Substitutions in a minibinder against a bacterial Hsp90 ATPase activator homologue

A phenylalanine in a glycine-rich loop was the most distinctive feature of the binding site, offering an aromatic ring amid polar and charged neighbours. The target was a bacterial Activator of Hsp90 ATPase homologue 1/2-like C-terminal domain-containing protein, and the binder was a helical minibinder of 63 residues. Every structure and binding outcome described here was computed rather than measured.

Target sequence: MNSTHTATPEFSITRTFDVPRELVWRAWTEEDQLAQWLRPFGVSTDSVAFDVRVGGRYSYTMTNDETGETFPTGGVFLEVEPMDRLVFTWGEPDAPVETAPVITLTFVANEPARTELVFHLRGFEGRPGDGFVYDGWDEALRNFGRHLAGEPLA

Starting binder sequence: MLTRYELFNELARRFREAIERGDLEGAEEALREIAERLPSPSAYIPSRAYRRREELLERLRRR

Co-folded model of the target and the binder:
């Protein structure tokens, strides 16, 4: 019998922002900022609560503006290395840590006013244009870039 | 036994494969199962991503 176990699905999105790394870090770790940008296009986010420390929990609720459907979301912080690395589970707020998907953010600053953010998600398959989790995070990260630039969000 | 995230990955794969082979019924069934069984990952259905899936289905309907 052949094994059908495959590698855990995963994908990465890399974006560069023309701001210092500290500003990128704060935008990912401050509730007031997260409440503004943490949403894909056409989605509203509320009930944002982030306890950014190892073992801390976070949650937020997204609403699809077209349908009114709501999606409680959250997880647990696994690693918190200020301005370098942030690792947390992502899914339903009470998903078991051992089976929930995991986001790893890596903040790279080779120049003082420019930051590369590597967004890695383990636990979901994704590729551009498929209309699922990849595209949702791609849109959220585009809103993130607009937030950092002081531009209107979509 | 699949976790709900593994189930999502399986259903999303079924949708993509059905689109690739022109199987409208299979594609619609996969999306229906996602909507009925998997609330959280589908929360990242942006309006453009939602439109993308609808566009793919409309192409199959027109075949």
């Amino acid at each position: 019998m052949n094994s059908t176990h495959t590698a855990t699905p995963e994908f990465s999105i890399t974006r560069t922002f023309d701001v210092p790394r500290e500003l990128v870090w704060r935008a990912w770790t401050e509730e007031d900022q997260l409440a503004q940008w943490l949403r894909p296009f056409g989605v509203s986010t509320d009930s944002v609560a982030f306890d950014v420390r190892v073992g801390g929990r976070y949650s937020y609720t997204m609403t699809n503006d077209e349908t009114g459907e709501t999606f409680p979301t959250g997880g647990v912080f696994l690693e918190v290395e200020p301005m370098d690395r942030l690792v947390f589970t992502w899914g339903e707020p009470d998903a078991p840590v051992e089976t929930a998907p995991v986001i790893t953010l890596t903040f790279v600053a080779n120049e003082p006013a420019r930051t590369e953010l590597v967004f890695h998600l383990r636990g979901f398959e994704g590729r551009p244009g498929d209309g699922f989790v990849y595209d949702g995070w791609d849109e959220a990260l585009r809103n993130f870039g607009r937030h950092l630039a002081g531009e209107p969000l979509a | 036994m699949l976790t709900r995230y593994e189930l999502f990955n399986e259903l999303a794969r079924r949708f993509r494969e059905a689109i690739e082979r022109g199987d409208l019924e299979g594609a619609e069934e996969a999306l229906r199962e996602i909507a009925e069984r998997l609330p959280s990952p589908s929360a990242y259905i942006p309006s453009r991503a939602y439109r993308r899936r609808e566009e793919l289905l409309e192409r199959l309907r027109r075949r």

In the starting model, the binder's first and second helices surrounded that phenylalanine, target F132, with F8, A12, F15, L31 and I34. The first helix also reached target E92, F124 and E125, while the third and fourth helices lay near target F71, W90 and G131. All substitutions were made in the binder, each trial building on the best design so far.

Trial 1. When F8W, R48M and Y50F were introduced into the starting design, predicted binding was weakened. In the first helix, W8 met target F124 and F132 just as F8 had. Loop residue R48 had formed a salt bridge with target E139, whereas M48 only grazed target F41. Position 50, in the fourth helix, made no lasting contact with either ring. The bridge from binder R51 to target E66 also disappeared, so charge pairs were lost with little in return. The starting design was retained.

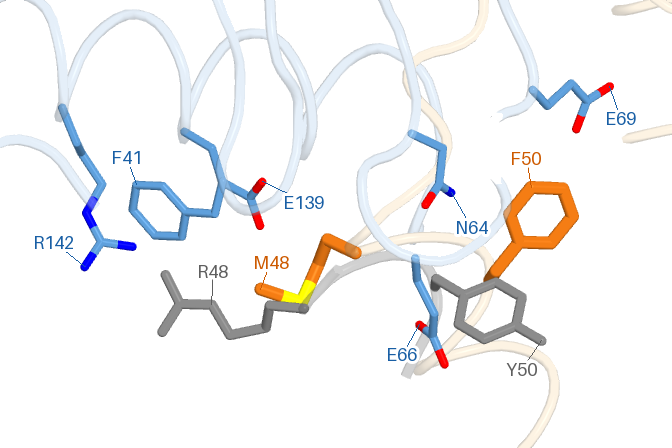
R48M and Y50F near target F41, E66 and E139, with old side chains in gray, new ones in orange and target residues in blue. Each close-up shows one of several predicted models, with close polar atoms joined by dashes; the text goes by what most predictions agree on, which may be fewer bonds.

Trial 2. Together, S42T, R48M and Y50F were predicted to render the binder far more potent than the starting design. The binder shifted, and M48, having given up the arginine's bridge to target E139, settled against target M62, W90, G136 and W137, a largely nonpolar patch suited to methionine. F50 now lay against target G42, V43, N64 and E66. T42, in the third helix, only brushed target E92, as S42 had brushed F71. Since trial 1 shared R48M and Y50F, their value apparently depended on having T42, keeping F8, or both. This variant became the best design so far.

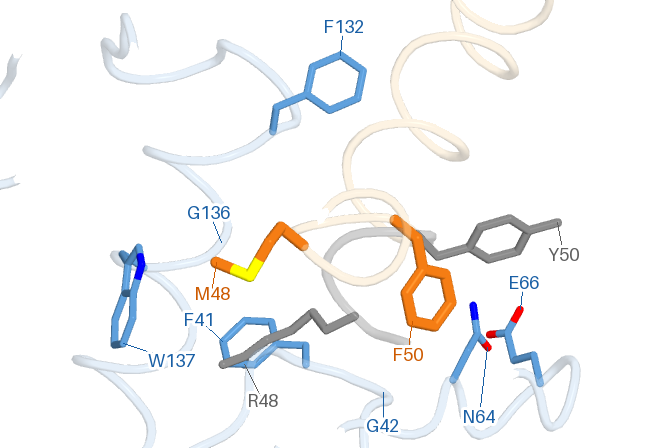
R48M and Y50F near target G42, N64, G136 and W137, with the old binder laid onto the new pose.

Trial 3. The T42I/A43F variant was predicted to have much lower affinity. I42 made fuller contact than threonine, reaching target W90, G91 and E92, and position 43 moved from target F71 to F124. However, binder Y44 lost target W90 and G91, and binder Y5 lost its hydrogen bond to target E92. The bulkier pair may have crowded out these tyrosine contacts, and it was discarded.

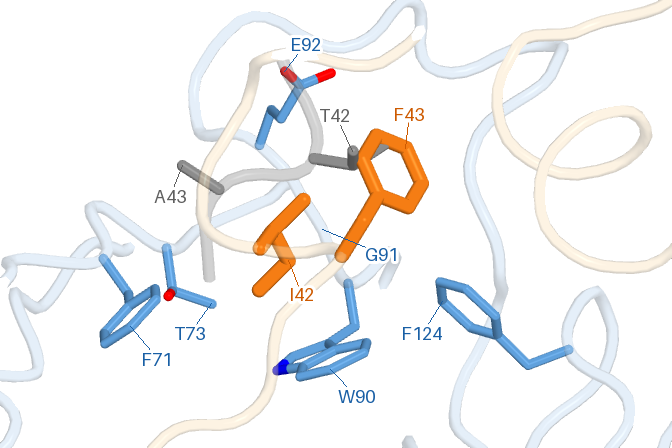
T42I and A43F near target F71, W90, G91, E92 and F124.

Trial 4. The binder bearing F8W and I45P was predicted to stick less well than the best design so far. W8 reached only what phenylalanine had, target F124, F132 and V133. In the third helix, I45 had rested on target F124, while P45 scarcely met target W90. Binder Y44 also lost W90. The larger ring at position 8 offered no evident gain here or in trial 1, although it was never tested alone. Neither substitution was kept.

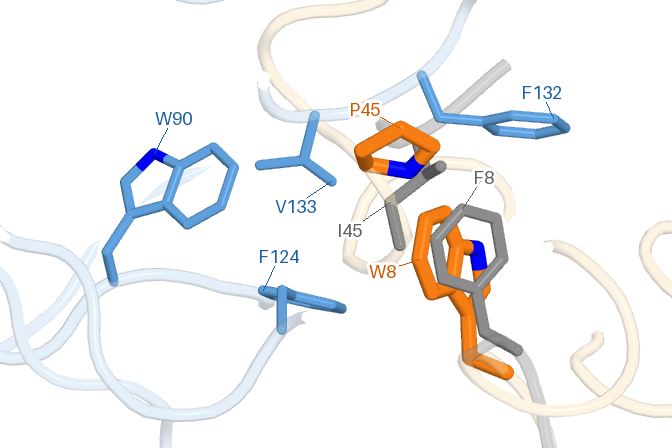
F8W and I45P near target W90, F124, F132 and V133.

Trial 5. With Y5R, P46L and R51N introduced, modelled binding was greatly weakened. Y5, in the first helix, had hydrogen-bonded to target E92 while lying against P101 and F124. R5 kept those nonpolar neighbours but bonded to the backbone of target T99 and G123 instead. L46 reached target F71, where proline had no stable partner, and N51 gave up the salt bridge to target E66. Losing the aromatic ring or the charge pair could have been responsible. The variant was set aside.

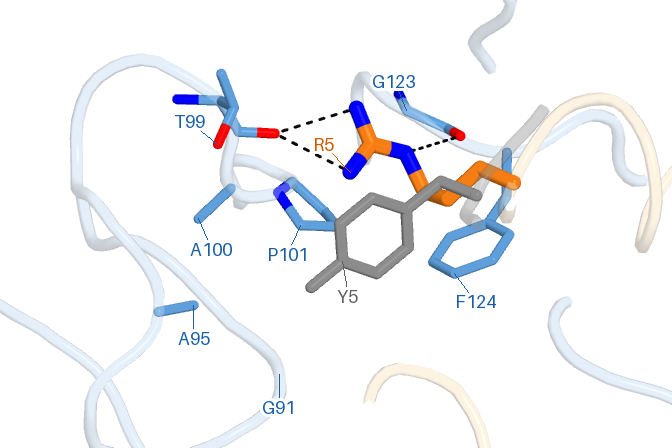
Y5R near target T99, P101, G123 and F124.

Trial 6. R16W, P46L and R51L were predicted to leave the binder about equally potent. In the first helix, W16 lay along target E125, R127 and D130, removing a positive charge that had sat close to R127. L46 grazed target F132, and L51 exchanged the bridge to target E66 for contact with F41. P46L and the loss of that bridge were tolerated here, which made Y5R the likelier liability in trial 5. The best design so far was unchanged.

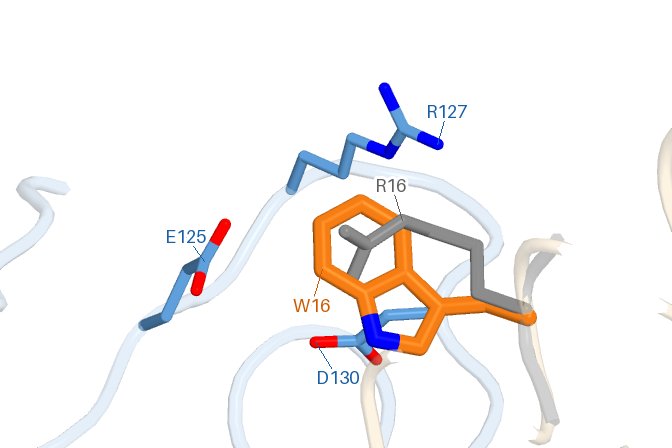
R16W beside target E125, R127 and D130.

Trial 7. The R13K/A43N/R53A variant was predicted to be strongly affinity-lowering. K13 kept its positive charge but did not sustain the first helix's salt bridge from this position to target E125. N43 made weaker contact with target F71 than alanine had. In the fourth helix, A53 lost arginine's hydrogen bond to the target G131 backbone and its contact with F132, and the binder shifted. Arginine's reach and guanidinium group may have mattered at either position. None of these substitutions was retained.

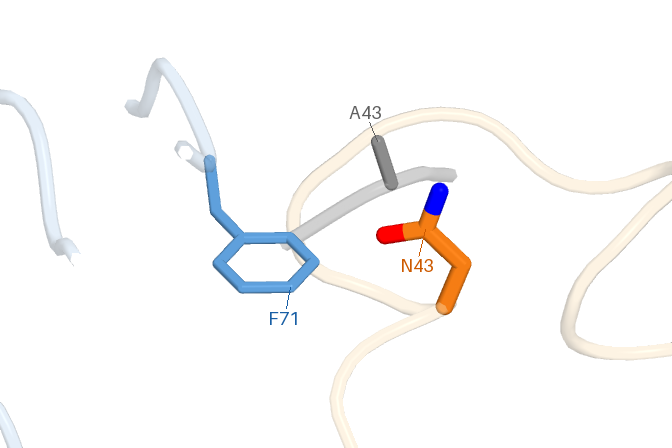
A43N beside target F71.

Trial 8. The binder bearing F15N, L31K and Y44H was predicted to adhere far worse, and no reliable bound arrangement emerged. F15 and L31 had helped enclose target F132, while Y44 had covered target F71, T73, W90 and G91. Polar or charged side chains would be expected to shelter an aromatic ring poorly and might also disturb the binder's core, but the individual effects could not be separated. The variant was dropped.

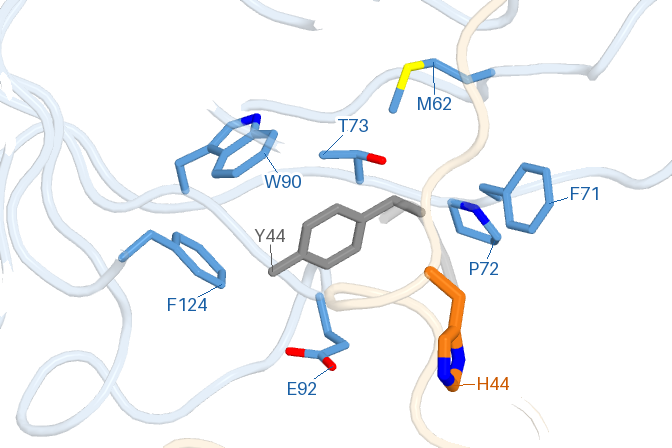
Y44H near target F71, T73 and W90, with the variant laid onto the earlier design's pose.

Trial 9. When I45P and P46M were introduced, predicted binding improved. P45 preserved the contact with target F124, and M46 spanned target F71 and F132 where proline had made no lasting contact. A long, flexible, nonpolar side chain suited the space between these rings. Binder Y44 also gained target F124 and a hydrogen bond to the W90 backbone. I45P had fared differently alongside F8W, so its effect may have depended on its partners. Both substitutions were carried forward.

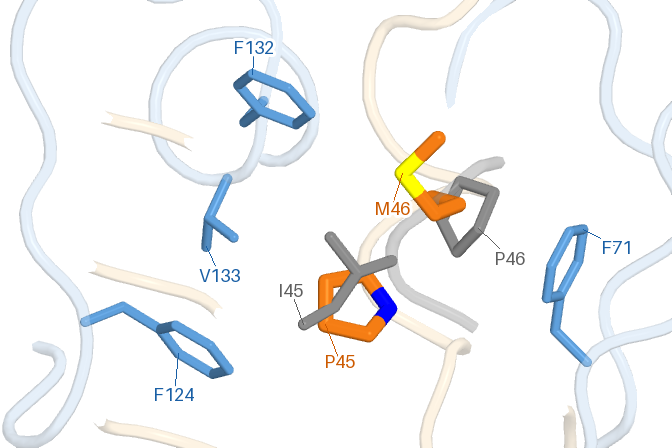
I45P and P46M near target F71, F124 and F132.

Trial 10. Y44Q and A49I were predicted to make the binder much less potent than the new best design so far. Y44 had covered target T73, W90, G91, E92 and F124, but Q44 merely skimmed F71. In the loop after the third helix, I49 kept target G131 and D135 and traded F132 for G136, and the binder moved. Glutamine probably could not replace the broad face of the ring, though the branched isoleucine may have contributed. Both were discarded.

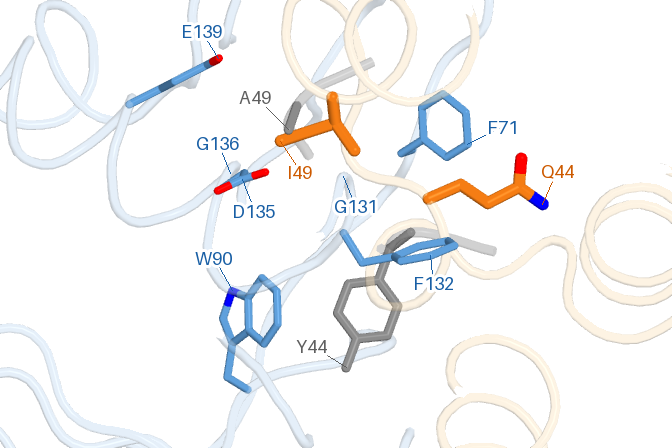
A49I and Y44Q near target F71, W90, G131, F132 and D135.

Trial 11. The N9A/Y44G/L56E variant had a far lower computed affinity. In the first helix, A9 still touched target F124 but could not form asparagine's hydrogen bonds to the backbone of G123 and E125. G44 lost the tyrosine's whole patch around target W90. Position 56, in the fourth helix, lost only a marginal contact with target G129, so the other substitutions were the more plausible causes. The variant was not kept.

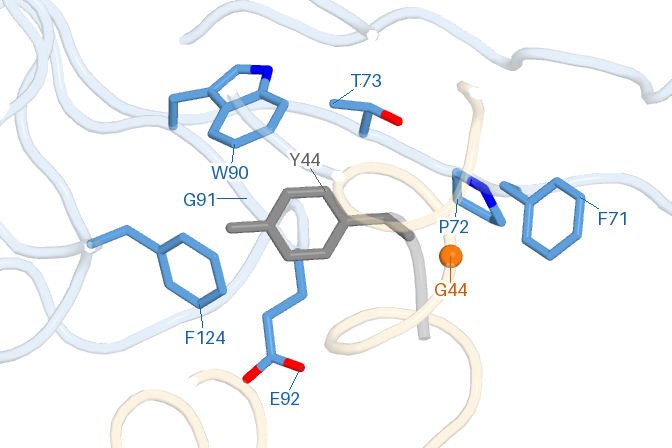
Y44G near target T73, W90, G91, E92 and F124.

Trial 12. The binder bearing S40H and A49S was predicted to stick much less well. Loop residue S40 had lightly touched target T70 and P72, whereas H40 hydrogen-bonded to target E69 and lay against F71. S49 kept target G131 and D135 but lost F132, as did binder M46. New polar contacts, including a bridge from binder R52 to target D135, apparently did not make up for the reduced cover of F132. Neither substitution was adopted.

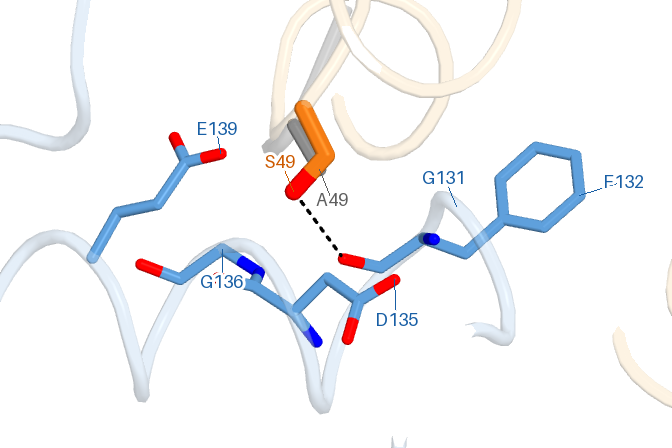
A49S near target G131, F132 and D135.

Trial 13. Introducing P45I, A49P and F50K greatly weakened predicted binding. The restored I45 met target W90 instead of F124, and P49 kept alanine's contacts while adding target G136. K50 lost the phenylalanine's seat on target G42, V43, N64 and E66 and formed no lasting salt bridge, despite the acidic residues nearby. The binder shifted, and its Y44 lost the hydrogen bond to target W90. Removal of the F50 ring was a plausible cause. The variant was set aside.

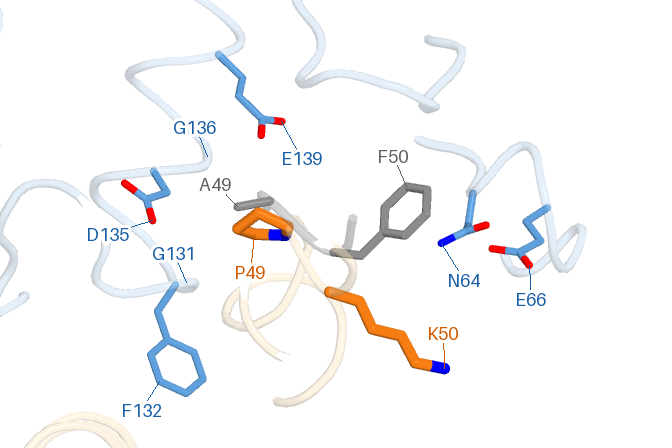
A49P and F50K near target N64, E66, G131, F132 and D135.

Trial 14. A49L and F50R were predicted to render the binder far less potent. L49 touched target F132 but no longer G131 or D135, and R50 left the phenylalanine's patch for a salt bridge with target E69. The binder was displaced, and its R4 and Y5 lost contacts with target E92. The new charge pair seemed a poor exchange for the close fit of alanine and phenylalanine, and both substitutions were discarded.

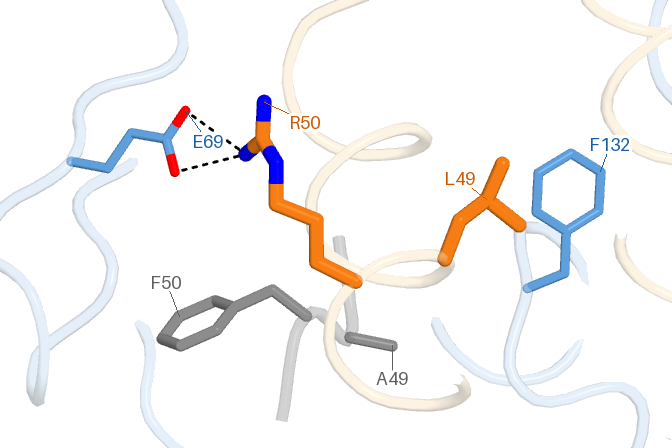
A49L and F50R near target E69 and F132, with the old binder laid onto the new pose.

Trial 15. The N9S/R53N/E54A variant was computed to be strongly affinity-lowering, and its placement on the target was uncertain. N9 had bonded to the backbone of target G123 and E125, and R53 to that of G131. The shorter replacements may have been unable to reach these partners. E54A removed a negative charge close to target E66, but any benefit was hidden. The variant was dropped.

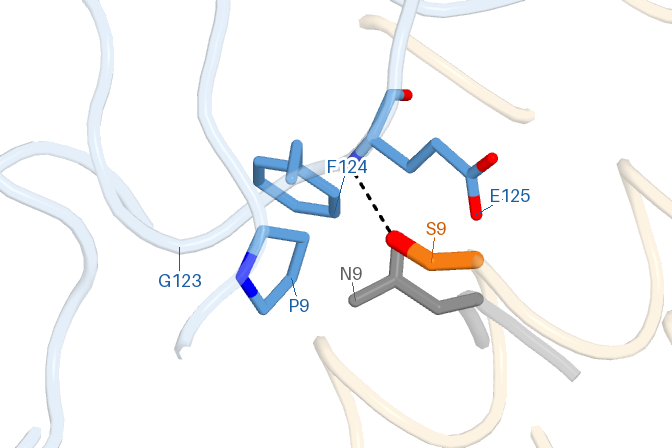
N9S near target P9, G123, F124 and E125.

Trial 16. The binder bearing Y5F, T42F and R53L was predicted to bind far worse, again without a dependable model of the complex. F5 lacked the hydroxyl that had bonded to target E92, F42 added bulk at a position that had just brushed E92, and L53 could not hydrogen-bond to the target G131 backbone. Any of these could have contributed, and none was retained.

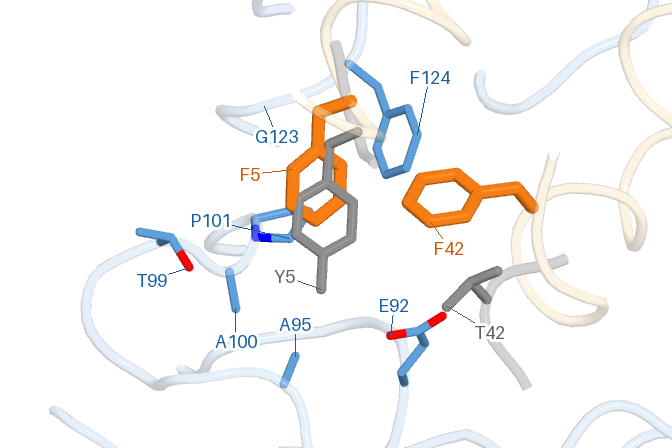
Y5F and T42F near target E92, A100, P101 and F124.

Trial 17. When A43M, A49N and F50L were introduced, predicted binding fell sharply. M43 grazed target E92 in place of F71, and N49 kept target G131 and D135 but lost F132. L50 left the phenylalanine's patch and made only slight contact with target T67 as the binder shifted. Nonpolar character alone may therefore have been insufficient at position 50, although the neighbouring changes clouded that inference. The variant was not kept.

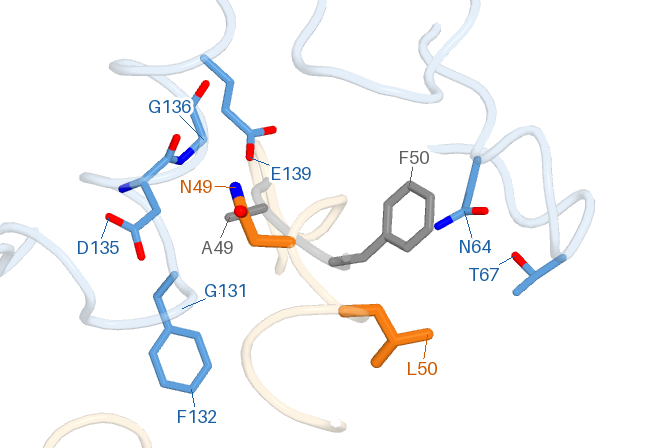
A49N and F50L near target N64, T67, G131, F132 and D135.

The best design overall came from trial 9 and carried S42T, I45P, P46M, R48M and Y50F. It was predicted to bind far better than the starting design, with a confidently modelled interface.

Final binder sequence: MLTRYELFNELARRFREAIERGDLEGAEEALREIAERLPSPTAYPMSMAFRRREELLERLRRR

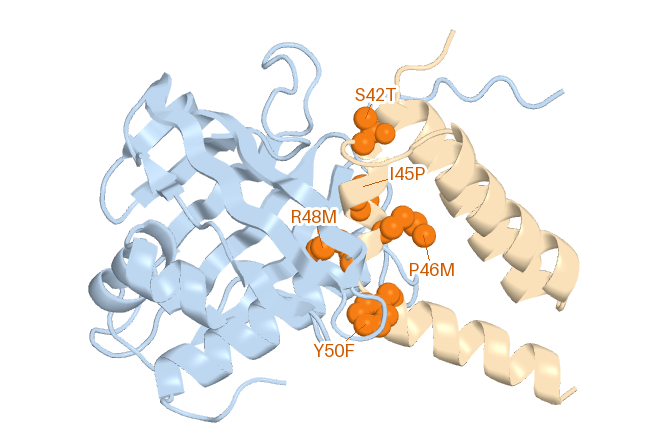
The whole final complex, with the target in pale blue, the binder in pale orange and the side chains that differ from the start as orange spheres.

The predictions favored a binder that enclosed target F132 with nonpolar side chains at positions 8, 12, 15, 31, 34, 46 and 49. Methionine suited position 46, between target F71 and F132, when paired with proline at 45. It also suited position 48, against target M62, W90 and W137, in designs with T42 and F8. Tyrosine was favored at 44, across target W90 and F124, and at 5, where its hydroxyl reached target E92. Phenylalanine was favored at 50, against target G42, V43 and N64. The polar anchors were binder N9 and R53, which bonded to the target backbone, and R4 and R13, which paired with target E92 and E125. Positions 16 and 51 appeared more tolerant.

The predictions disfavored variants that enlarged position 8, crowded positions 42 and 43, replaced alanine at 49, removed the rings at 5, 44 or 50, shortened N9 or R53, or put polar groups around target F132. Because every trial combined substitutions, these preferences remained inferences about each position.